Engineer: The target is ferrous iron transport protein A from Ruminococcus flavefaciens.

Target sequence: MNYHIPMCTLDEGQLGEVVGISLNGHIRSRLADLGLIQGCRVKCLQKSFGGDIAAYLICGAVIAVRKCDAARVSCRII

Starting nanobody, numbered sequentially along the chain: QVQLQESGGGLVQAGGSLRLSCAASERLSSLSAVGWFRQAPGREREFLAQISISTGLTYYAESVKDRTTISRDNAKNTVYLEMNNLNADDTGIYFCAARKRGISVSEPAYTYWGQGTQVTVSS

This is the structural model for those sequences.
Amino acid sequence: MNYHIPMCTLDEGQLGEVVGISLNGHIRSRLADLGLIQGCRVKCLQKSFGGDIAAYLICGAVIAVRKCDAARVSCRII
Amino acid sequence: QVQLQESGGGLVQAGGSLRLSCAASERLSSLSAVGWFRQAPGREREFLAQISISTGLTYYAESVKDRTTISRDNAKNTVYLEMNNLNADDTGIYFCAARKRGISVSEPAYTYWGQGTQVTVSS
């Protein structure tokens, strides 16, 4: 069954493949420079208490992404 | 195996609101999350909202977040979706889905799905 979910809904330990990004401006460019682009694999490593920020493994690097930004990254669970 | 049953669909007028219910066959505390999706004919199934059961945290698709609320009633083992200011693009089959506690890296996040309830928005 095919469906996509926001990156911010990945559980700790889950892998996703980025299928779309609706972020704009400098944050989109900054995350793309760090490897967050369509087709990349991401893994949710740890979520903060309250869920406002989470650490993701993206292209070999651990990157903290705010919930509001991760909500605009669409993933397929793999 | 958890069973999910959606209710509350039907015909609604544009500009109106919907309130859907998803009754679970188990206590909600046995689930890690409950979410809502929808599917219009010829389109992919679209994520709308998720509530994480242990934390109570809510997540929304950007396209609907300003007019949508997901909530729960633990005593009734039920999760709700409210959506306001409906338009024709909101027509489709609405599905409740659940993620159960107990993790397999190879499983899809949402393993359990209801049968769906039709929502039709008239002009």

Analyst: Every structure and binding effect here comes from computation, not measurement.

Engineer: What happens with phenylalanine in place of both Tyr59 in the binder's CDR2 and Arg99 in its CDR3?

Analyst: Predicted affinity falls sharply, and no reliable pose emerges. In the starting design, Tyr59 packs against the target's Cys8, Thr9 and Lys67. Arg99 forms a salt bridge with target Asp11 and hydrogen bonds to Gln14 and the Thr9 backbone. A phenylalanine side chain can make none of those polar links, though the two swaps can't be judged separately.

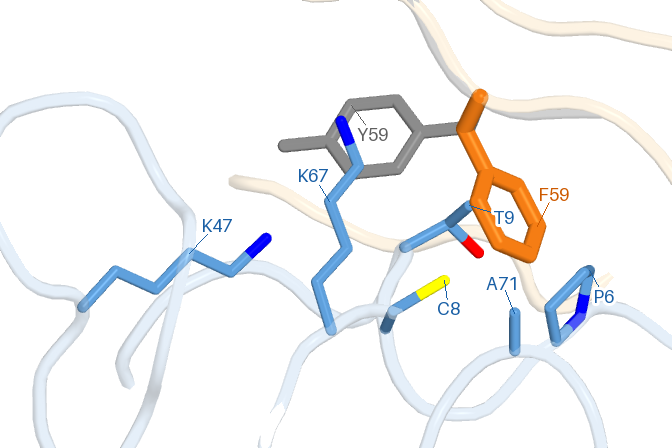
Phenylalanine in place of Tyr59, overlaid on the earlier pose near Cys8, Thr9 and Lys67, with the old side chain gray, the new one orange and target residues blue. These views use one predicted model apiece and draw its polar contacts as dashes; the text goes by what most predictions agree on, which may be fewer bonds.

Engineer: And isoleucine in place of Tyr59, alone?

Analyst: That is predicted to weaken binding greatly, again without a dependable pose. Isoleucine is hydrophobic but shorter and branched, so it probably can't cover the target's Cys8, Thr9 and Lys67 as the flat ring does.

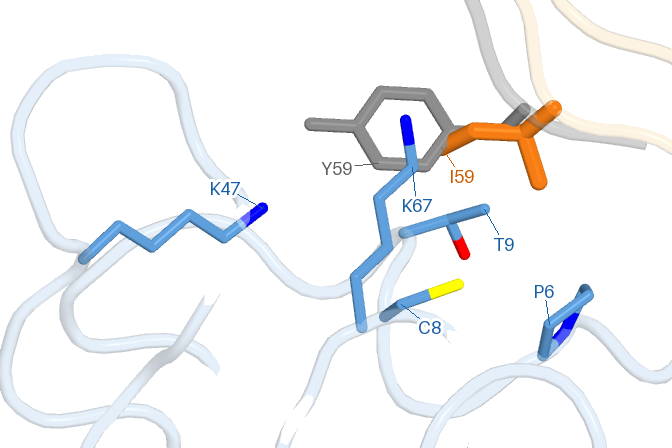
Isoleucine in place of Tyr59, with target Cys8, Thr9 and Lys67.

Engineer: How about methionine in place of Leu57 in CDR2, with isoleucine in place of Tyr110 in CDR3?

Analyst: This mutant is a much poorer predicted binder. Leu57 normally rests against the target's Gly50, while Tyr110 packs on target Tyr3 and hydrogen bonds to it through the binder's backbone. Losing that aromatic pairing could matter, but the mutant's placement is too uncertain to tell.

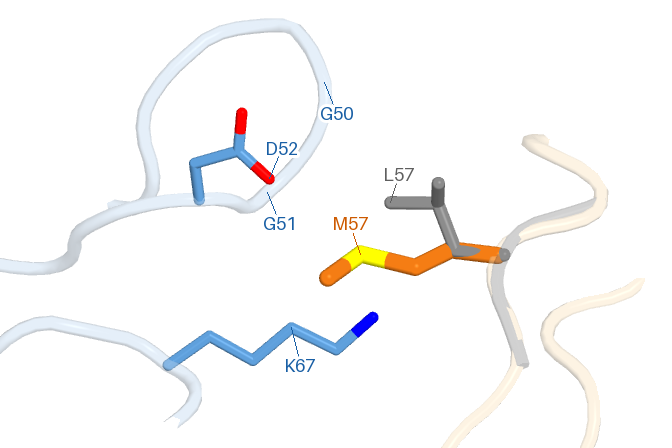
Methionine in place of Leu57, overlaid on the earlier pose near target Gly50 and Gly51.

Engineer: Within CDR3, what about tryptophan in place of Ala109 and leucine in place of Tyr110?

Analyst: The pair is predicted to diminish binding severely, with no clear docking position. Ala109 only grazes the target's Tyr3, Gln14 and Ile77. Tryptophan may be too bulky for that gap, and leucine removes the neighboring ring that lies against target Tyr3.

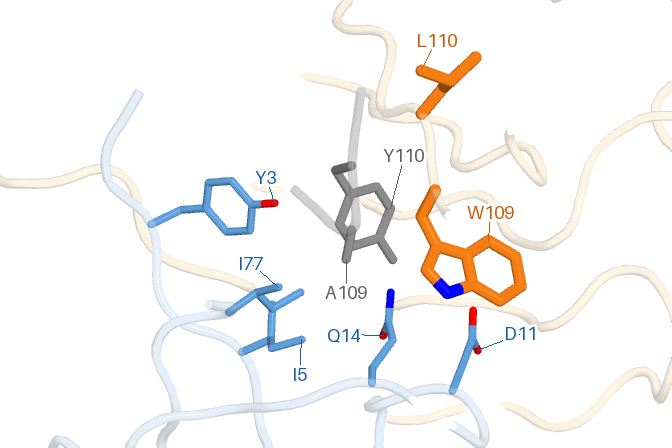
Tryptophan in place of Ala109 and leucine in place of Tyr110, overlaid on the earlier pose near target Tyr3, Gln14 and Ile77.

Engineer: Suppose we put glutamate in place of Gln50 in CDR2 and asparagine in place of Arg99?

Analyst: Predicted affinity drops steeply, and the pose is unresolved. Gln50 packs on the target's Thr9, near the acidic Asp11. Together the swaps add a negative charge and remove the positive one that paired with Asp11, which plausibly suits this patch poorly.

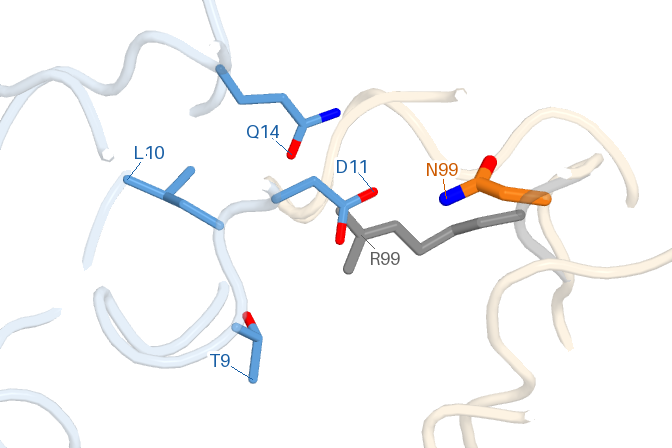
Asparagine in place of Arg99, overlaid on the earlier pose near target Thr9, Asp11 and Gln14.

Engineer: What do isoleucine in place of Gly102 and serine in place of Glu107, both in CDR3, do?

Analyst: They are predicted to strengthen binding, so this becomes the working design. Neither original residue has a steady target contact, nor does Ile102. Ser107, however, packs against the target's Gln14 and makes a backbone hydrogen bond to it, and binder Tyr110 gains packing on target Ile5. Removing a negative charge near the target's Asp11 and Glu12 may let the loop settle closer, although neither swap is tested alone.

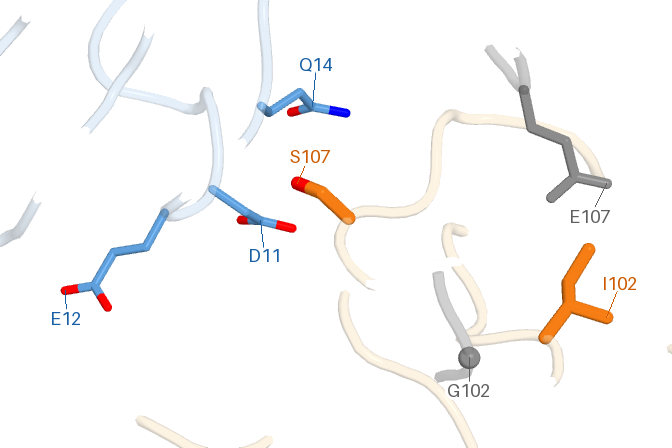
Serine in place of Glu107 and isoleucine in place of Gly102, with the old binder overlaid on the new pose near target Asp11, Glu12 and Gln14.

Engineer: From there, how does methionine in place of Arg99 fare with phenylalanine in place of Tyr110?

Analyst: The mutant is predicted to bind far more weakly, and it docks differently. Met99 just brushes the target's Gln46 and Ala55, while Phe110 packs on target Val62 instead of Tyr3 and Ile5. Methionine is long but uncharged, so losing arginine's polar links may help dislodge the binder. Both swaps are dropped.

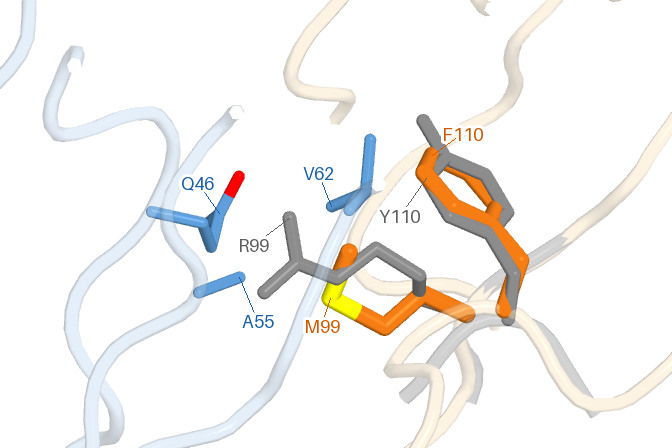
Methionine in place of Arg99 and phenylalanine in place of Tyr110, with the old binder overlaid on the new pose near target Gln46, Ala55 and Val62.

Engineer: What about arginine in place of Thr58 in CDR2 and tyrosine in place of Pro108 in CDR3?

Analyst: Predicted affinity rises, and both swaps join the working design. Arg58 keeps the backbone hydrogen bond that threonine makes to the target's Lys67. Pro108 offers a backbone hydrogen bond to target Gln14, whereas Tyr108 both packs against target Asp11 and hydrogen bonds to it. A ring tipped with a hydroxyl suits that acidic residue and may explain the gain, but Arg58 could contribute too.

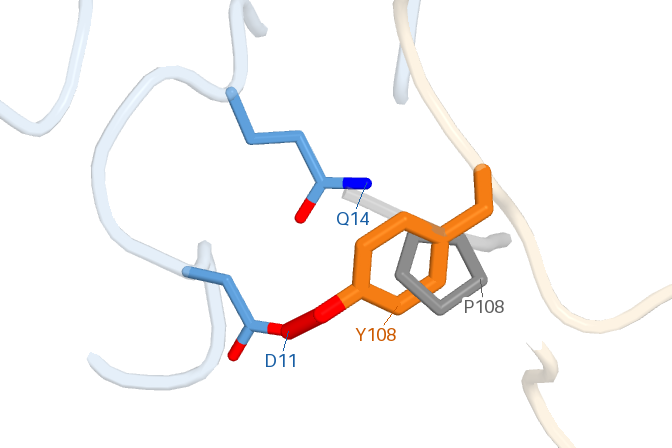
Tyrosine in place of Pro108, with target Asp11 and Gln14.

Engineer: And proline in place of Leu57, plus phenylalanine in place of Arg99?

Analyst: That combination is a far poorer predicted binder, with no trustworthy pose. Proline could distort CDR2 where leucine meets the target's Gly50, and phenylalanine again gives up the salt bridge to target Asp11.

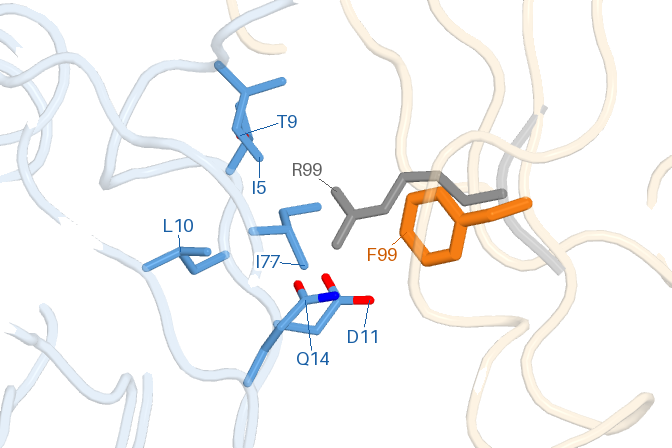
Phenylalanine in place of Arg99, overlaid on the earlier pose near target Thr9, Asp11 and Gln14.

Engineer: What follows from histidine in place of Tyr108 and proline in place of Tyr110?

Analyst: A large fall in predicted affinity, and an uncertain placement. Histidine is shorter than tyrosine and may not reach the target's Asp11. Proline removes the ring that covers target Tyr3 and Ile5, and its restricted backbone, lacking an amide hydrogen, might disturb the hydrogen bond to Tyr3.

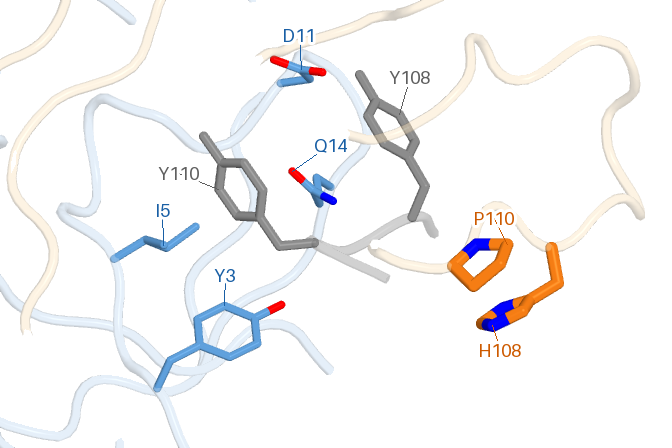
Histidine in place of Tyr108 and proline in place of Tyr110, overlaid on the earlier pose near target Tyr3, Ile5 and Asp11.

Engineer: How does the binder take tyrosine in place of Gln50 and leucine in place of Ser107?

Analyst: These swaps are predicted to weaken binding greatly, leaving no convincing pose. Gln50 already sits against the target's Thr9, so a ring may crowd it. In the current working design Ser107 makes only a glancing contact with target Ile77, which says little about leucine's effect.

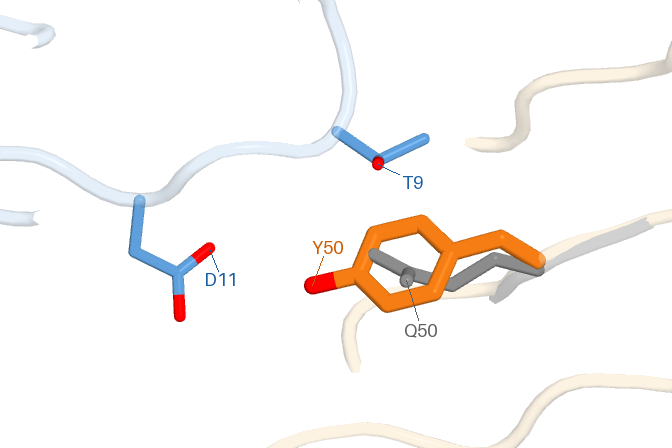
Tyrosine in place of Gln50, overlaid on the earlier pose near target Thr9 and Asp11.

Engineer: What about tryptophan in place of Tyr59 and phenylalanine in place of Tyr110?

Analyst: The mutant is predicted to bind much more weakly and can't be placed reliably. By now Tyr59 also hydrogen bonds to the target's Lys47. Both positions stay aromatic, yet both lose a hydroxyl and position 59 grows, suggesting that at least one needs more than just a ring.

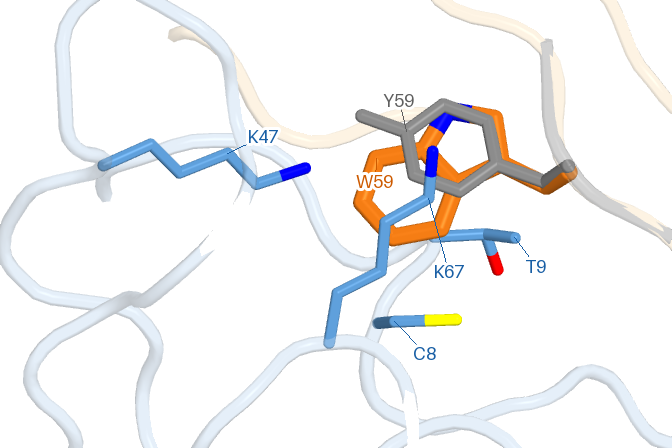
Tryptophan in place of Tyr59, overlaid on the earlier pose near target Cys8, Thr9, Lys47 and Lys67.

Engineer: And glycine in place of Ala109, alone?

Analyst: It is predicted to boost binding, and the working design takes it on. Ala109 has come to pack on the target's Ile77, whereas glycine only skims Tyr3, Gln14 and Ile77. Binder Lys65 also ends up near the like-charged target Arg72. These contacts don't explain the gain. Perhaps glycine's flexibility helps the binder's flanking Tyr108 and Tyr110 sit well.

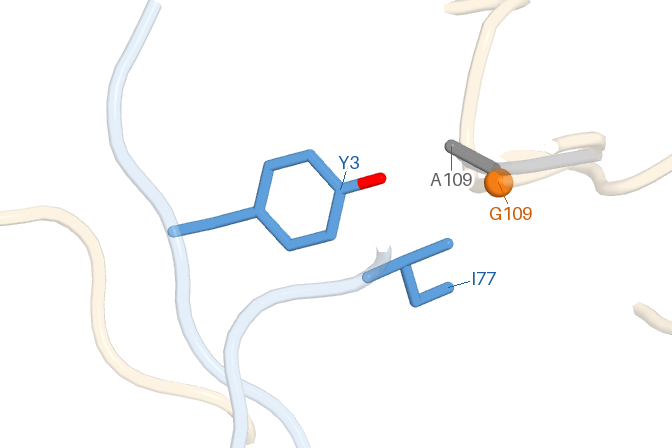
Glycine in place of Ala109, with target Tyr3 and Ile77.

Engineer: On this background, what does isoleucine in place of Tyr59 do?

Analyst: Predicted affinity falls sharply, this time with a pose to read. Ile59 still packs on the target's Cys8 and Thr9, but loses the packing on Lys67 and the hydrogen bond to Lys47. Binder Arg58 also loses its backbone hydrogen bond to Lys67. Tyrosine's reach toward both target lysines seems important.

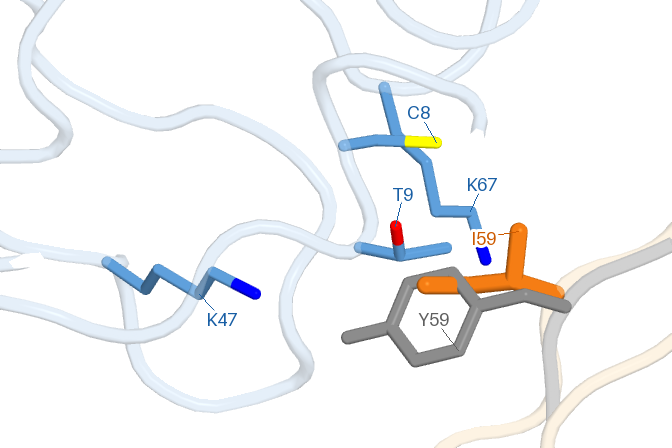
Isoleucine in place of Tyr59, with target Cys8, Thr9, Lys47 and Lys67.

Engineer: Suppose we use tyrosine in place of Leu57 and leucine in place of Gly109?

Analyst: Together they are predicted to diminish binding greatly, and no firm pose results. Both add bulk, one against the target's Gly50 and the other beside its Tyr3, Gln14 and Ile77. Crowding at either site is possible.

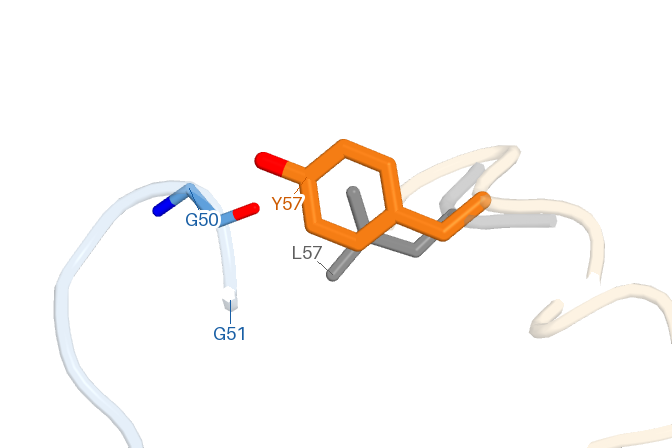
Tyrosine in place of Leu57, with target Gly50 and Gly51.

Engineer: How about phenylalanine in place of Tyr59 with arginine in place of Gly109?

Analyst: This is a much poorer predicted binder, and its pose is doubtful. Phenylalanine lacks the hydroxyl that bonds to the target's Lys47, while arginine puts a long, charged chain where glycine outdoes even alanine. The hydroxyl's own worth remains unknown.

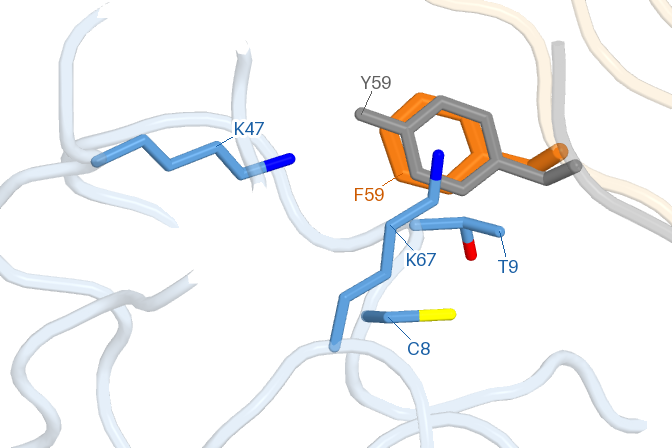
Phenylalanine in place of Tyr59, with target Cys8, Thr9, Lys47 and Lys67.

Engineer: And valine in place of Tyr59, alone?

Analyst: It is predicted to weaken binding, though less severely than isoleucine. Val59 packs on the target's Pro6, Cys8 and Thr9 but reaches neither Lys47 nor Lys67, and binder Tyr108 stops packing on target Asp11. The added Pro6 contact may soften the loss, but tyrosine stays.

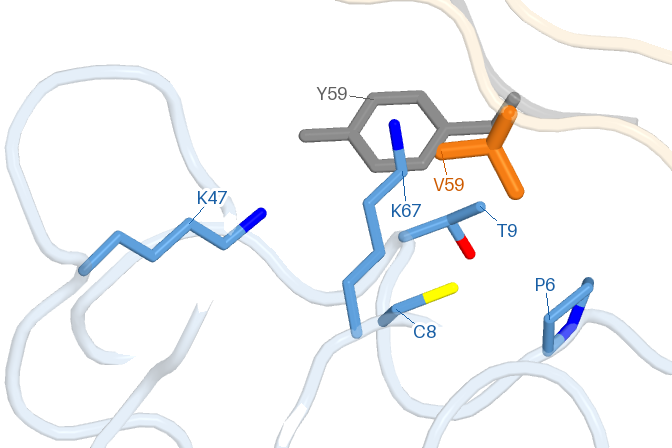
Valine in place of Tyr59, with target Pro6, Cys8, Thr9, Lys47 and Lys67.

Engineer: What about isoleucine in place of Tyr59 together with tryptophan in place of Tyr110?

Analyst: Predicted affinity plunges, with no credible pose. Isoleucine at 59 is already very costly alone, so this says little about how a larger ring at 110 fits the target's Tyr3 and Ile5.

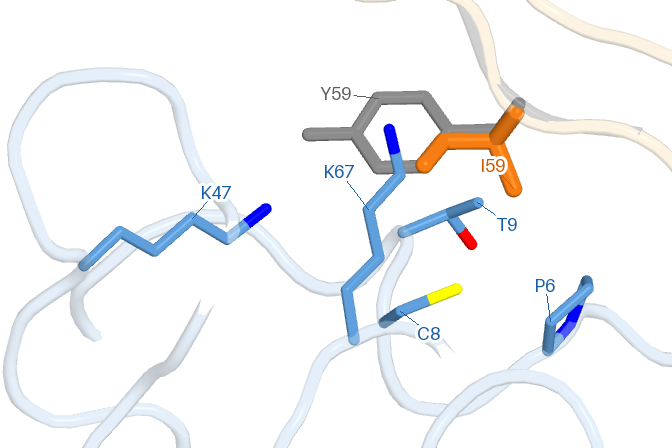
Isoleucine in place of Tyr59, overlaid on the earlier pose near target Cys8, Thr9, Lys47 and Lys67.

Engineer: And glycine in place of Arg99 with leucine in place of Tyr110?

Analyst: The mutant is predicted to bind far more weakly, and its position is unsettled. Glycine has no side chain to reach the target's Thr9, Asp11 or Gln14, and leucine offers no ring to its Tyr3 and Ile5. CDR3 probably loses two holds at once.

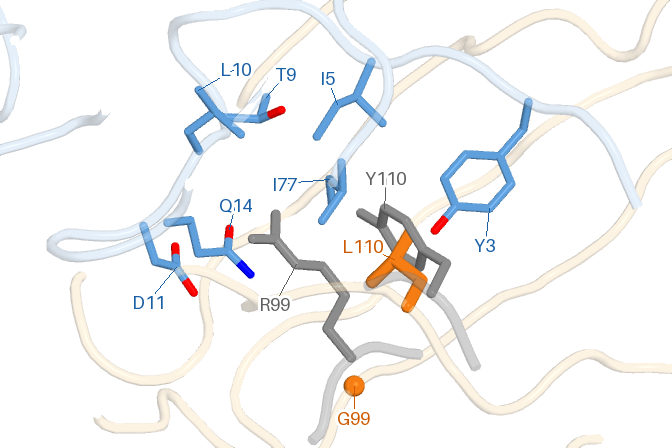
Glycine in place of Arg99 and leucine in place of Tyr110, overlaid on the earlier pose near target Tyr3, Ile5, Thr9, Asp11 and Gln14.

Engineer: Which design comes out best overall?

Analyst: The working design carrying Arg58, Ile102, Ser107, Tyr108 and Gly109. It is predicted to bind far more tightly than the start, with a confidently modelled interface.

Its sequence: QVQLQESGGGLVQAGGSLRLSCAASERLSSLSAVGWFRQAPGREREFLAQISISTGLRYYAESVKDRTTISRDNAKNTVYLEMNNLNADDTGIYFCAARKRIISVSSYGYTYWGQGTQVTVSS

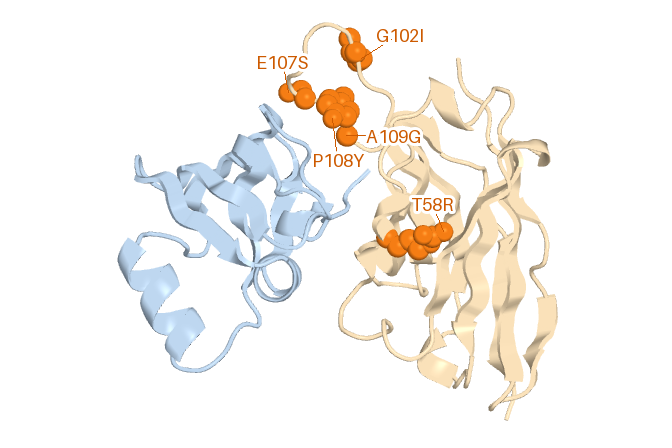
The final complex, with the target pale blue, the binder pale orange and side chains that differ from the start as orange spheres.

Engineer: So what does this target want from a binder?

Analyst: The predictions favor tyrosine at binder position 59, packing on the target's Cys8, Thr9 and Lys67 and hydrogen bonding to Lys47. They also favor Arg99 and Tyr108 as partners for target Asp11 and Gln14, and Tyr110 against target Tyr3 and Ile5, although those three are only ever swapped alongside other residues. Glycine is preferred at 109, and the small, neutral Ser107 ends up bonding to the target's Ile78 backbone.

The binder's framework contributes too, though no swap tests it. Phe37, Arg45, Phe47 and Trp113 cover the target's Met1, Tyr3, Ile5 and Pro6, and Glu62 forms a salt bridge with target Arg72.

The clearest thing to avoid is a branched aliphatic side chain at 59. On the weaker evidence of paired swaps, the predictions also favor leaving Gln50 and Leu57 alone, keeping bulk out of 109, and preserving the positive charge at 99 and the tyrosine at 110.